Q: How does a binder grip a surface that mixes oily side chains with charged groups and exposed backbone? That is the problem at this site on a bacterial phytochrome chromophore attachment site domain-containing protein.

The target sequence is MVQTLHSLVSSLAIAQNESELRSRFMDCARELFEAETWGWKSLNDRFEIVDCELQGVSNTILKHYQEVGCDRDPLMRFAIEHHTPVHEQIIFTSEQWQCSLIYQHVFSRYHIEHIAIAPIIGNGRLLGKMYVART

The starting nanobody is EVQLVESGGGVVQPGGSLRLSCAASGSPVSDGLTAWYRQAPGKQRELVALINQDGIIISADSVKGRFTISRVNAKDTVYLQMNSLRPEDTALYYCYMFKVGRYDVDDYWGQGTLVTVSS

Modelled complex:
């Protein structure tokens, strides 16, 4: 999962085709990553979400995520700071994951047990993120 | 409080080797993800290699085959063995630790140790 996301993010560096990559990702994520939940978020210069596309999960997950806040999402913080894809198993032990606020308040409510995210970087700037998840 | 102290930097000829050490205090190195970053003059800081709590290692493509990260838990120390050094490896090398908690994350940076590769 993380290696495939790393390869996909690296492909963005050669192409001016963010829109094409988004369409391919959203159409094929189930087959490419064995994902049950996936999404794409686009950000503006102030890191505010300007567009969001989700599959396999209710949009109410966004409300629960906002209650935690992105500053208390270790996956998001690591991925953005280091411009690298990350899976929960890279930064958490299984016990740390299951005890974390982000898992308990957000992901477990939606039966998400495993998640990987990747930042979308264009010309050295964070443009958004993609994520894949499953039970 | 967690403190990270790097050592082992210096001046070396191209093709040479150096071993960097990062001594941690205030937390076992096994409690978090530990990494080496580097920053060359005029460039952004970049990841060199990391080792997580379970021993999973990720290295930057530019150093694969030449640099090896390792951890000795009994000494609370992380190492970066640097072989086949090139002038473009010249940078300030930082030790970094990322710890996840129940409600927050903490990250810690060392002061850096300078590596200069020149004839």
């Amino acid at each position: 999962m993380v290696q495939t996301l790393h390869s996909l993010v690296s492909s963005l560096a050669i192409a001016q085709n963010e829109s094409e990559l988004r369409s391919r990702f959203m159409d094929c994520a189930r087959e490419l990553f064995e994902a049950e939940t996936w999404g794409w978020k686009s950000l503006n210069d102030r890191f505010e979400i300007v567009d969001c596309e989700l599959q396999g999960v209710s949009n109410t997950i966004l409300k629960h995520y906002q209650e935690v806040g992105c500053d208390r999402d270790p996956l998001m913080r690591f991925a953005i700071e280091h411009h690298t894809p990350v899976h929960e198993q890279i930064i958490f032990t299984s016990e740390q994951w299951q005890c974390s606020l982000i898992y308990q308040h957000v992901f477990s409510r939606y039966h998400i047990e495993h998640i990987a995210i990747a930042p979308i970087i264009g010309n050295g700037r964070l443009l958004g993120k993609m994520y894949v998840a499953r039970t | 409080e967690v403190q990270l102290v790097e050592s082992g930097g210096g001046v070396v000829q191209p093709g040479g080797s150096l071993r960097l050490s990062c001594a941690a205090s205030g937390s076992p190195v096994s409690d978090g993800l530990t990494a080496w970053y580097r920053q060359a003059p005029g460039k952004q800081r970049e990841l060199v290699a990391l080792i997580n709590q379970d021993g999973i290692i990720i290295s930057a493509d530019s150093v694969k085959g030449r640099f090896t990260i390792s951890r000795v838990n009994a000494k609370d120390t992380v190492y970066l063995q640097m072989n086949s050094l090139r002038p473009e490896d010249t940078a300030l090398y930082y030790c970094y630790m990322f710890k996840v908690g129940r409600y927050d994350v903490d990250d810690y940076w060392g002061q850096g140790t300078l590596v200069t590769v020149s004839s």

A: It has to cover the oily parts while finding partners for the polar groups it buries. The binder's L33, F98 and V100 lie against the target's P74, F78 and I90 through F92, with hydrogen bonds around them. Numbering runs sequentially along each chain, not by an antibody scheme. All structures here, and all verdicts on binding, are computed rather than measured.

Q: Each round edits the baseline, the best binder so far. If it acquires V100→I and R102→G, which way does binding move?

A: Sharply downward, most likely. In CDR3, V100 nestles against the target's P74, F92 and Q96, while R102 pairs backbones with the target's L101. The variant has no reliable pose. Extra bulk or a floppier loop could be responsible.

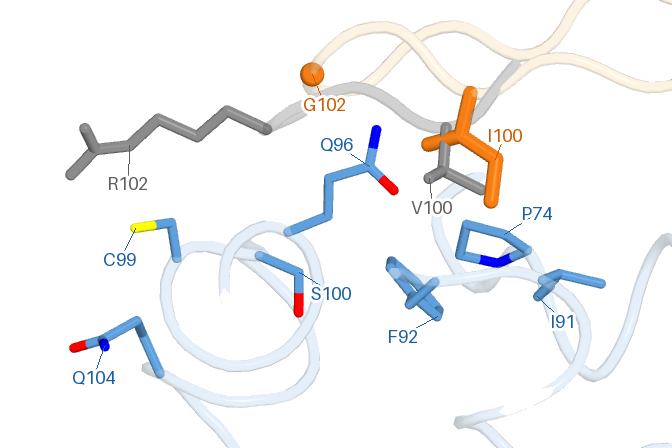
V100→I and R102→G near the target's P74, F92 and Q96, with old side chains gray, new ones orange and target residues blue. Throughout, dashed lines are the polar contacts of just the one model drawn; the description keeps to bonds found in a majority of the models.

Q: Would L50→A hurt how this binder sticks?

A: Yes, it's predicted to hurt badly. L50 in CDR2 only grazes the target's F78, yet with alanine no convincing complex emerges. So small a contact doesn't explain the loss; perhaps leucine supports neighboring binder side chains.

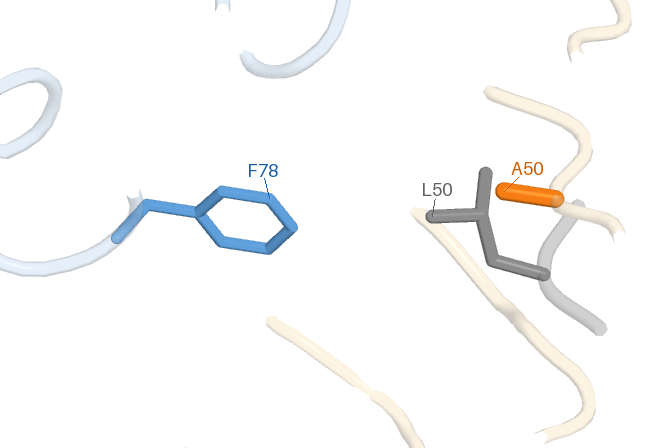
L50→A beside the target's F78.

Q: Up, down or flat: binding after Y103→T and D107→F in CDR3?

A: Flat, by prediction, so the baseline stays. Threonine rests on the target's L101 as tyrosine does. D107 forms a salt bridge with the target's R77 but sits near its like-charged E81. Phenylalanine leans on E81 instead, and losing both attraction and repulsion may roughly cancel.

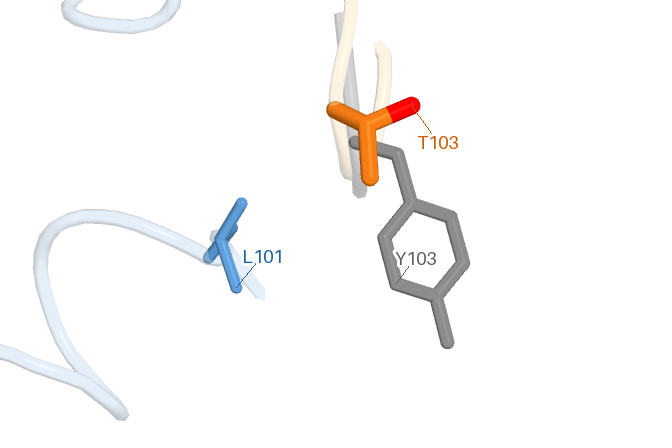
Y103→T beside the target's L101.

Q: Is the I58→R variant predicted to be the better binder?

A: Yes, predicted better, and it becomes the baseline. Isoleucine at this CDR2 position touches the target's I90, whereas arginine hydrogen-bonds to the backbone of the target's P85. Its length and hydrogen-bond donors appear to suit that loop.

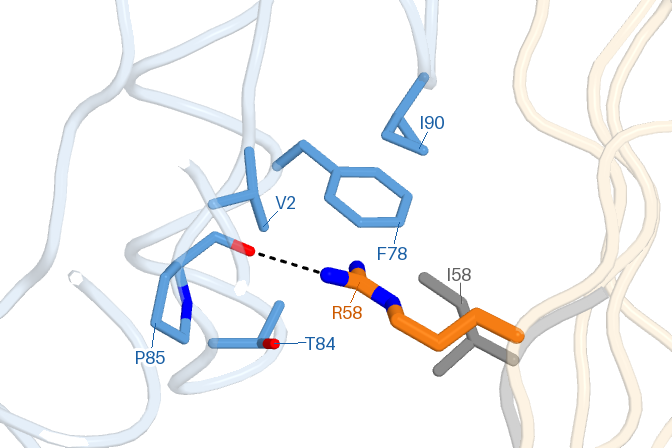
I58→R among the target's T84, P85 and I90.

Q: Claim: the baseline and a variant with F98→Y and Y103→D bind about equally. True or false?

A: False; the variant is predicted to bind better, and both edits carry forward. Y98 keeps the ring against the target's P74, F78 and I91, and its hydroxyl adds a hydrogen bond to P74's backbone. D103 still meets the target's L101, though the binder's L33 and W109 lose contact with the target's I91 and H82, respectively. The new bond is a plausible cause, but neither edit is tested alone.

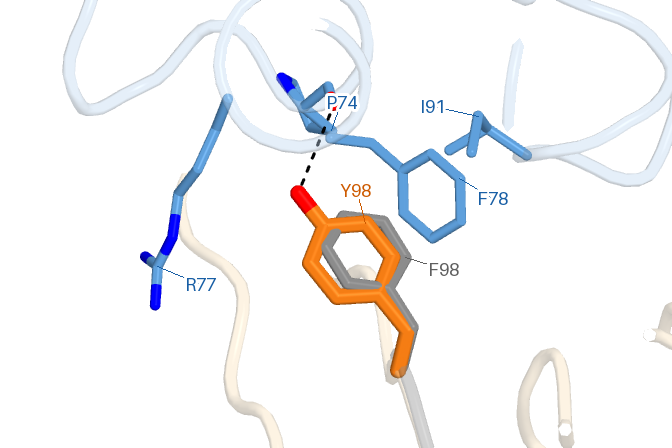
F98→Y among the target's P74, R77, F78 and I91.

Q: Suppose the baseline takes D104→G and V105→A. Where does binding go?

A: Upward, most likely, and this is the new baseline. D104 has no lasting contact, while glycine brushes the target's R72 and P74. V105 leans on the target's R77; alanine sits against P74 and hydrogen-bonds to R77 through its own backbone. The binder's D103 slips off the target's L101. Together, the smaller residues may let CDR3 settle closer.

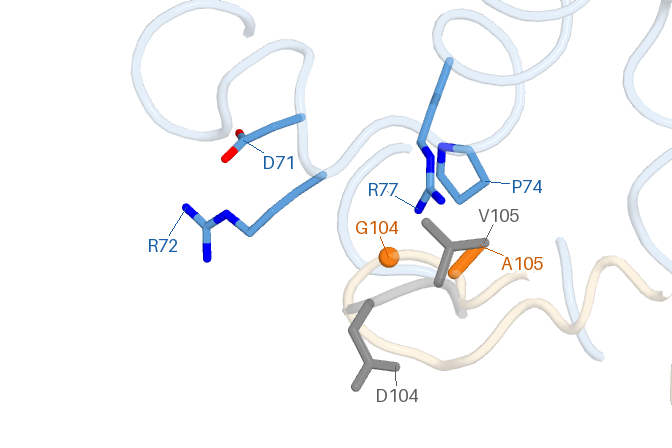
D104→G and V105→A near the target's R72, P74 and R77.

Q: Would L33→K with D54→E weaken the grip?

A: Yes, severely, according to the prediction. L33 in CDR1 covers the target's F78 and I90, while D54 in CDR2 just skims its F92 and T93. The variant cannot be placed with confidence. Burying lysine's charge in an oily patch is the likelier problem, though the pair isn't separated.

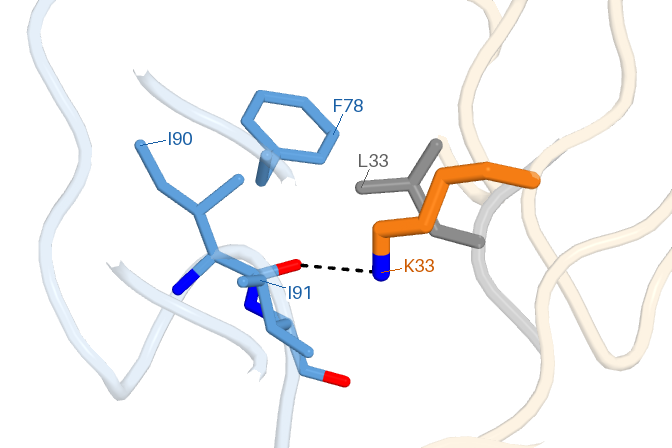
L33→K by the target's F78, I90 and I91.

Q: After Y98→L and D106→N, is binding up, down or flat?

A: Down, as modelled. Leucine holds on to the target's I91 but gives up F78 and P74, including the backbone hydrogen bond. N106 loses aspartate's faint contact with the target's R77. Leucine seems too small to span the ring's patch.

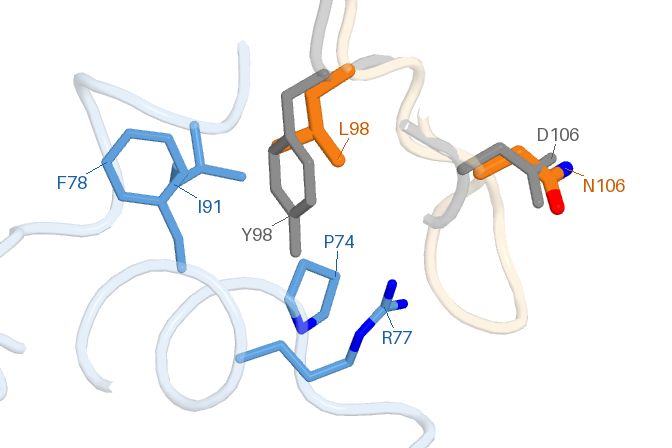
Y98→L and D106→N near the target's P74, R77, F78 and I91.

Q: Do Q53→Y and R58→T make a better binder?

A: No, predicted far worse. Q53 in CDR2 hydrogen-bonds to the target's Q96 and I91 backbone; tyrosine merely lies along I91, F92 and T93. R58 bonds to the target's T84 and P85 backbone, while threonine finds no steady partner. The binder's N52 also loses its bond to the target's I90 backbone. New contacts, from binder I56 to target I90 and binder Y96 to target F78, apparently cannot compensate.

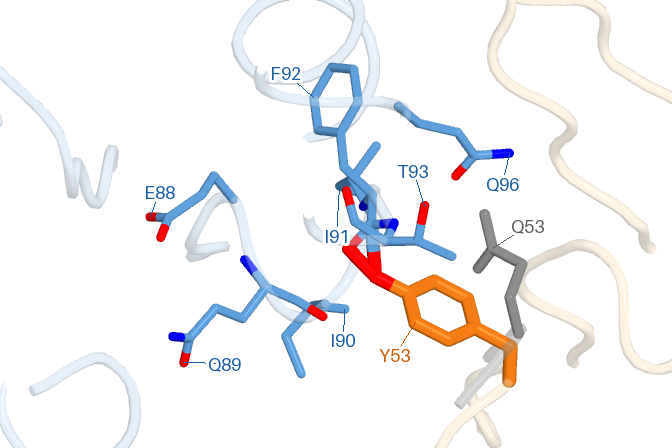
Q53→Y along the target's I91, F92, T93 and Q96.

Q: True or false: Y98→E with R102→H leaves binding about the same.

A: False; it is expected to be much weaker, with no trustworthy pose. Glutamate would put a charge where the ring covers the target's P74, F78 and I91, which is probably costly. Histidine could in principle keep the backbone bond to the target's L101, but its share is unknown.

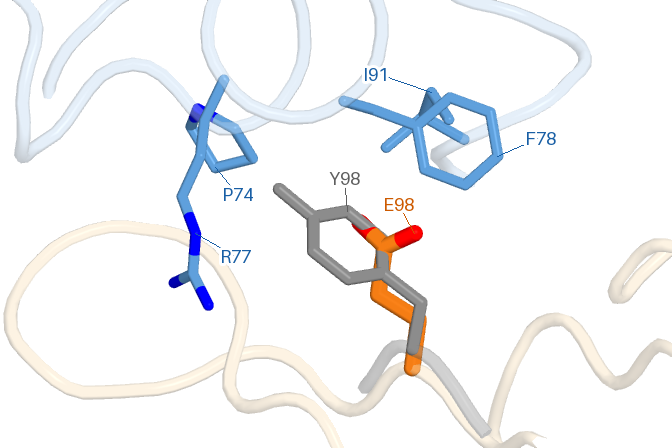
Y98→E, laid onto the baseline's pose, near the target's P74, F78 and I91.

Q: If the baseline gains V100→S and R102→V, which direction does binding take?

A: Steeply downward, most likely, and the pose is again uncertain. Serine offers less nonpolar surface to the target's P74 and F92, and branched valine might distort the backbone pairing with its L101. Either could matter.

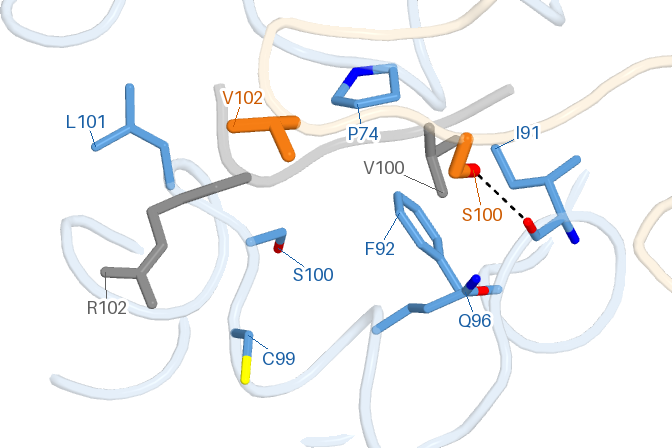
V100→S and R102→V near the target's P74, F92, Q96 and L101.

Q: Would L33→F hurt?

A: Yes, it's predicted to hurt. Phenylalanine keeps the target's F78 but trades its I90 for I91. Both side chains are oily, so the preference for leucine probably reflects shape.

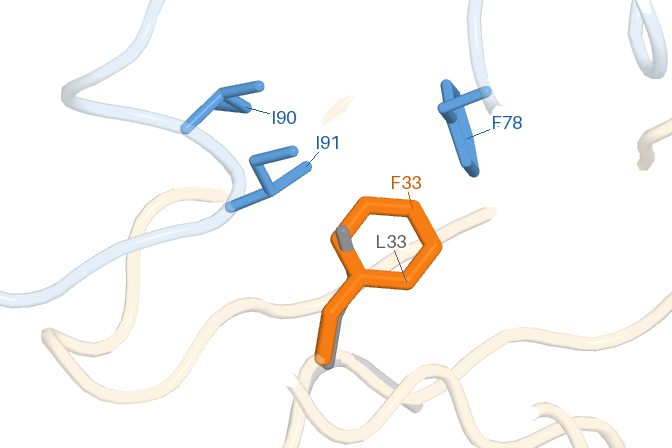
L33→F against the target's F78, I90 and I91.

Q: Up, down or flat with Q53→Y and V100→Y?

A: Far down, by prediction, with no dependable pose. Q53 and V100 both touch the target's Q96, so two large rings may crowd each other there, besides sacrificing glutamine's hydrogen bonds.

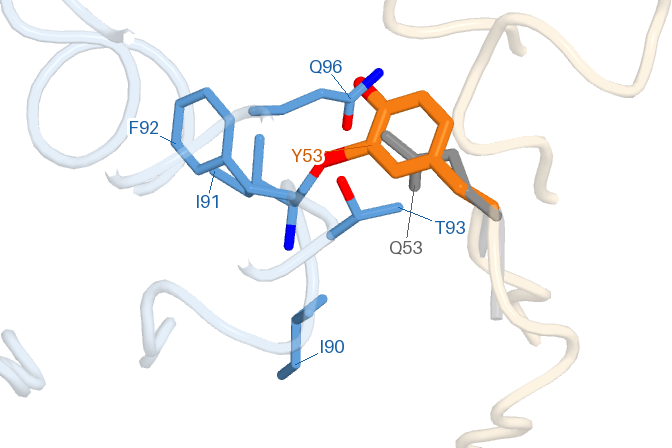
Q53→Y near the target's I91, T93 and Q96.

Q: Is a variant with N52→Y and R58→N the stronger binder?

A: No, predicted much weaker. N52 in CDR2 hydrogen-bonds to the target's backbone at Q89 and I90; tyrosine only rests on I90. N58 keeps none of arginine's bonds. The binder's Q53 shifts from the target's I91 backbone to I90, and its D31 gains a bond to the target's Q96. Meanwhile, binder L33 leaves target I90, and binder Y37 no longer presses against target H82. The larger ring may be pushing CDR2 out of register.

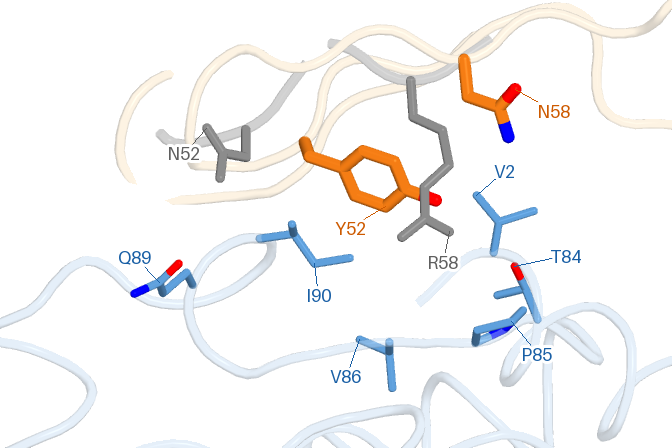
N52→Y and R58→N near the target's T84, P85, Q89 and I90.

Q: Claim: Y98→N with D103→N binds about as well as the baseline. True or false?

A: False; the variant is predicted to bind far worse and has no credible pose. D103 only grazes the target's R72 and L101, so suspicion falls on position 98, where small, polar asparagine cannot replace a ring over the target's P74, F78 and I91.

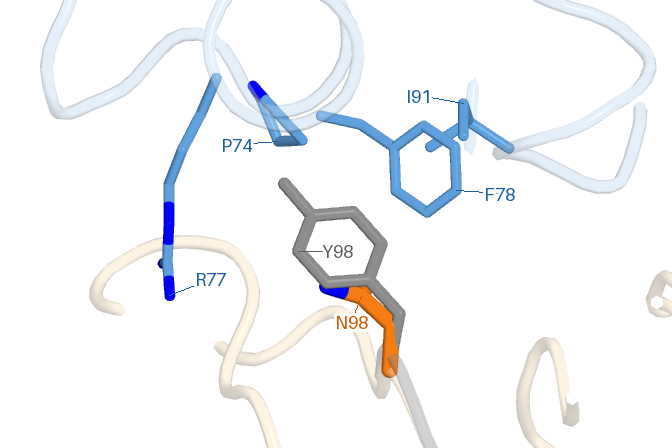
Y98→N, laid onto the baseline's pose, near the target's P74, F78 and I91.

Q: Which design comes out best overall?

A: The one carrying I58→R, F98→Y, Y103→D, D104→G and V105→A. It is predicted to bind far better than the start, with moderate confidence in its interface.

Its sequence is EVQLVESGGGVVQPGGSLRLSCAASGSPVSDGLTAWYRQAPGKQRELVALINQDGIIRSADSVKGRFTISRVNAKDTVYLQMNSLRPEDTALYYCYMYKVGRDGADDYWGQGTLVTVSS

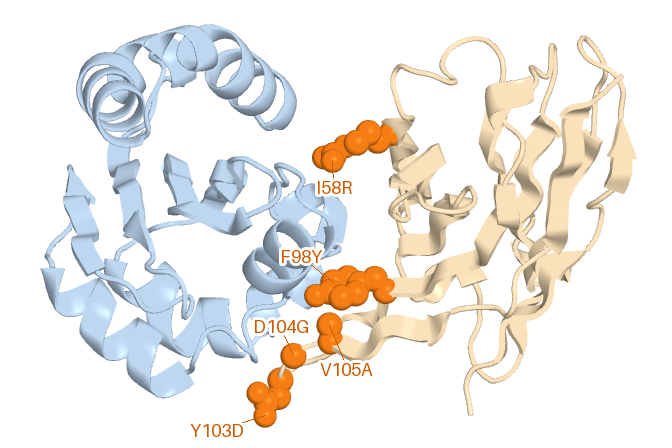
The final complex, with the target pale blue, the binder pale orange and side chains that differ from the start as orange spheres.

Q: What does this target want from a binder?

A: The predictions favor a closely fitted nonpolar center. On the binder, that means an aromatic ring at 98, preferably tyrosine, over the target's P74, F78 and I91, with leucine at 33 and 50. V100 and R102 look worth keeping, though neither is edited alone.

Around that center, they favor side chains that hydrogen-bond to the target's backbone: the binder's N52, Q53 and long-reaching R58. The binder's Y37 and Y96 bond to the target's H82 but go untested. Small residues at binder positions 104 and 105 do well together, while 103 and 107 seem more tolerant.

They disfavor charges in the oily center, smaller side chains at 50 or 98, short ones at 58, and bulky rings at 33, 52, 53 or 100, though much of that evidence comes from paired edits.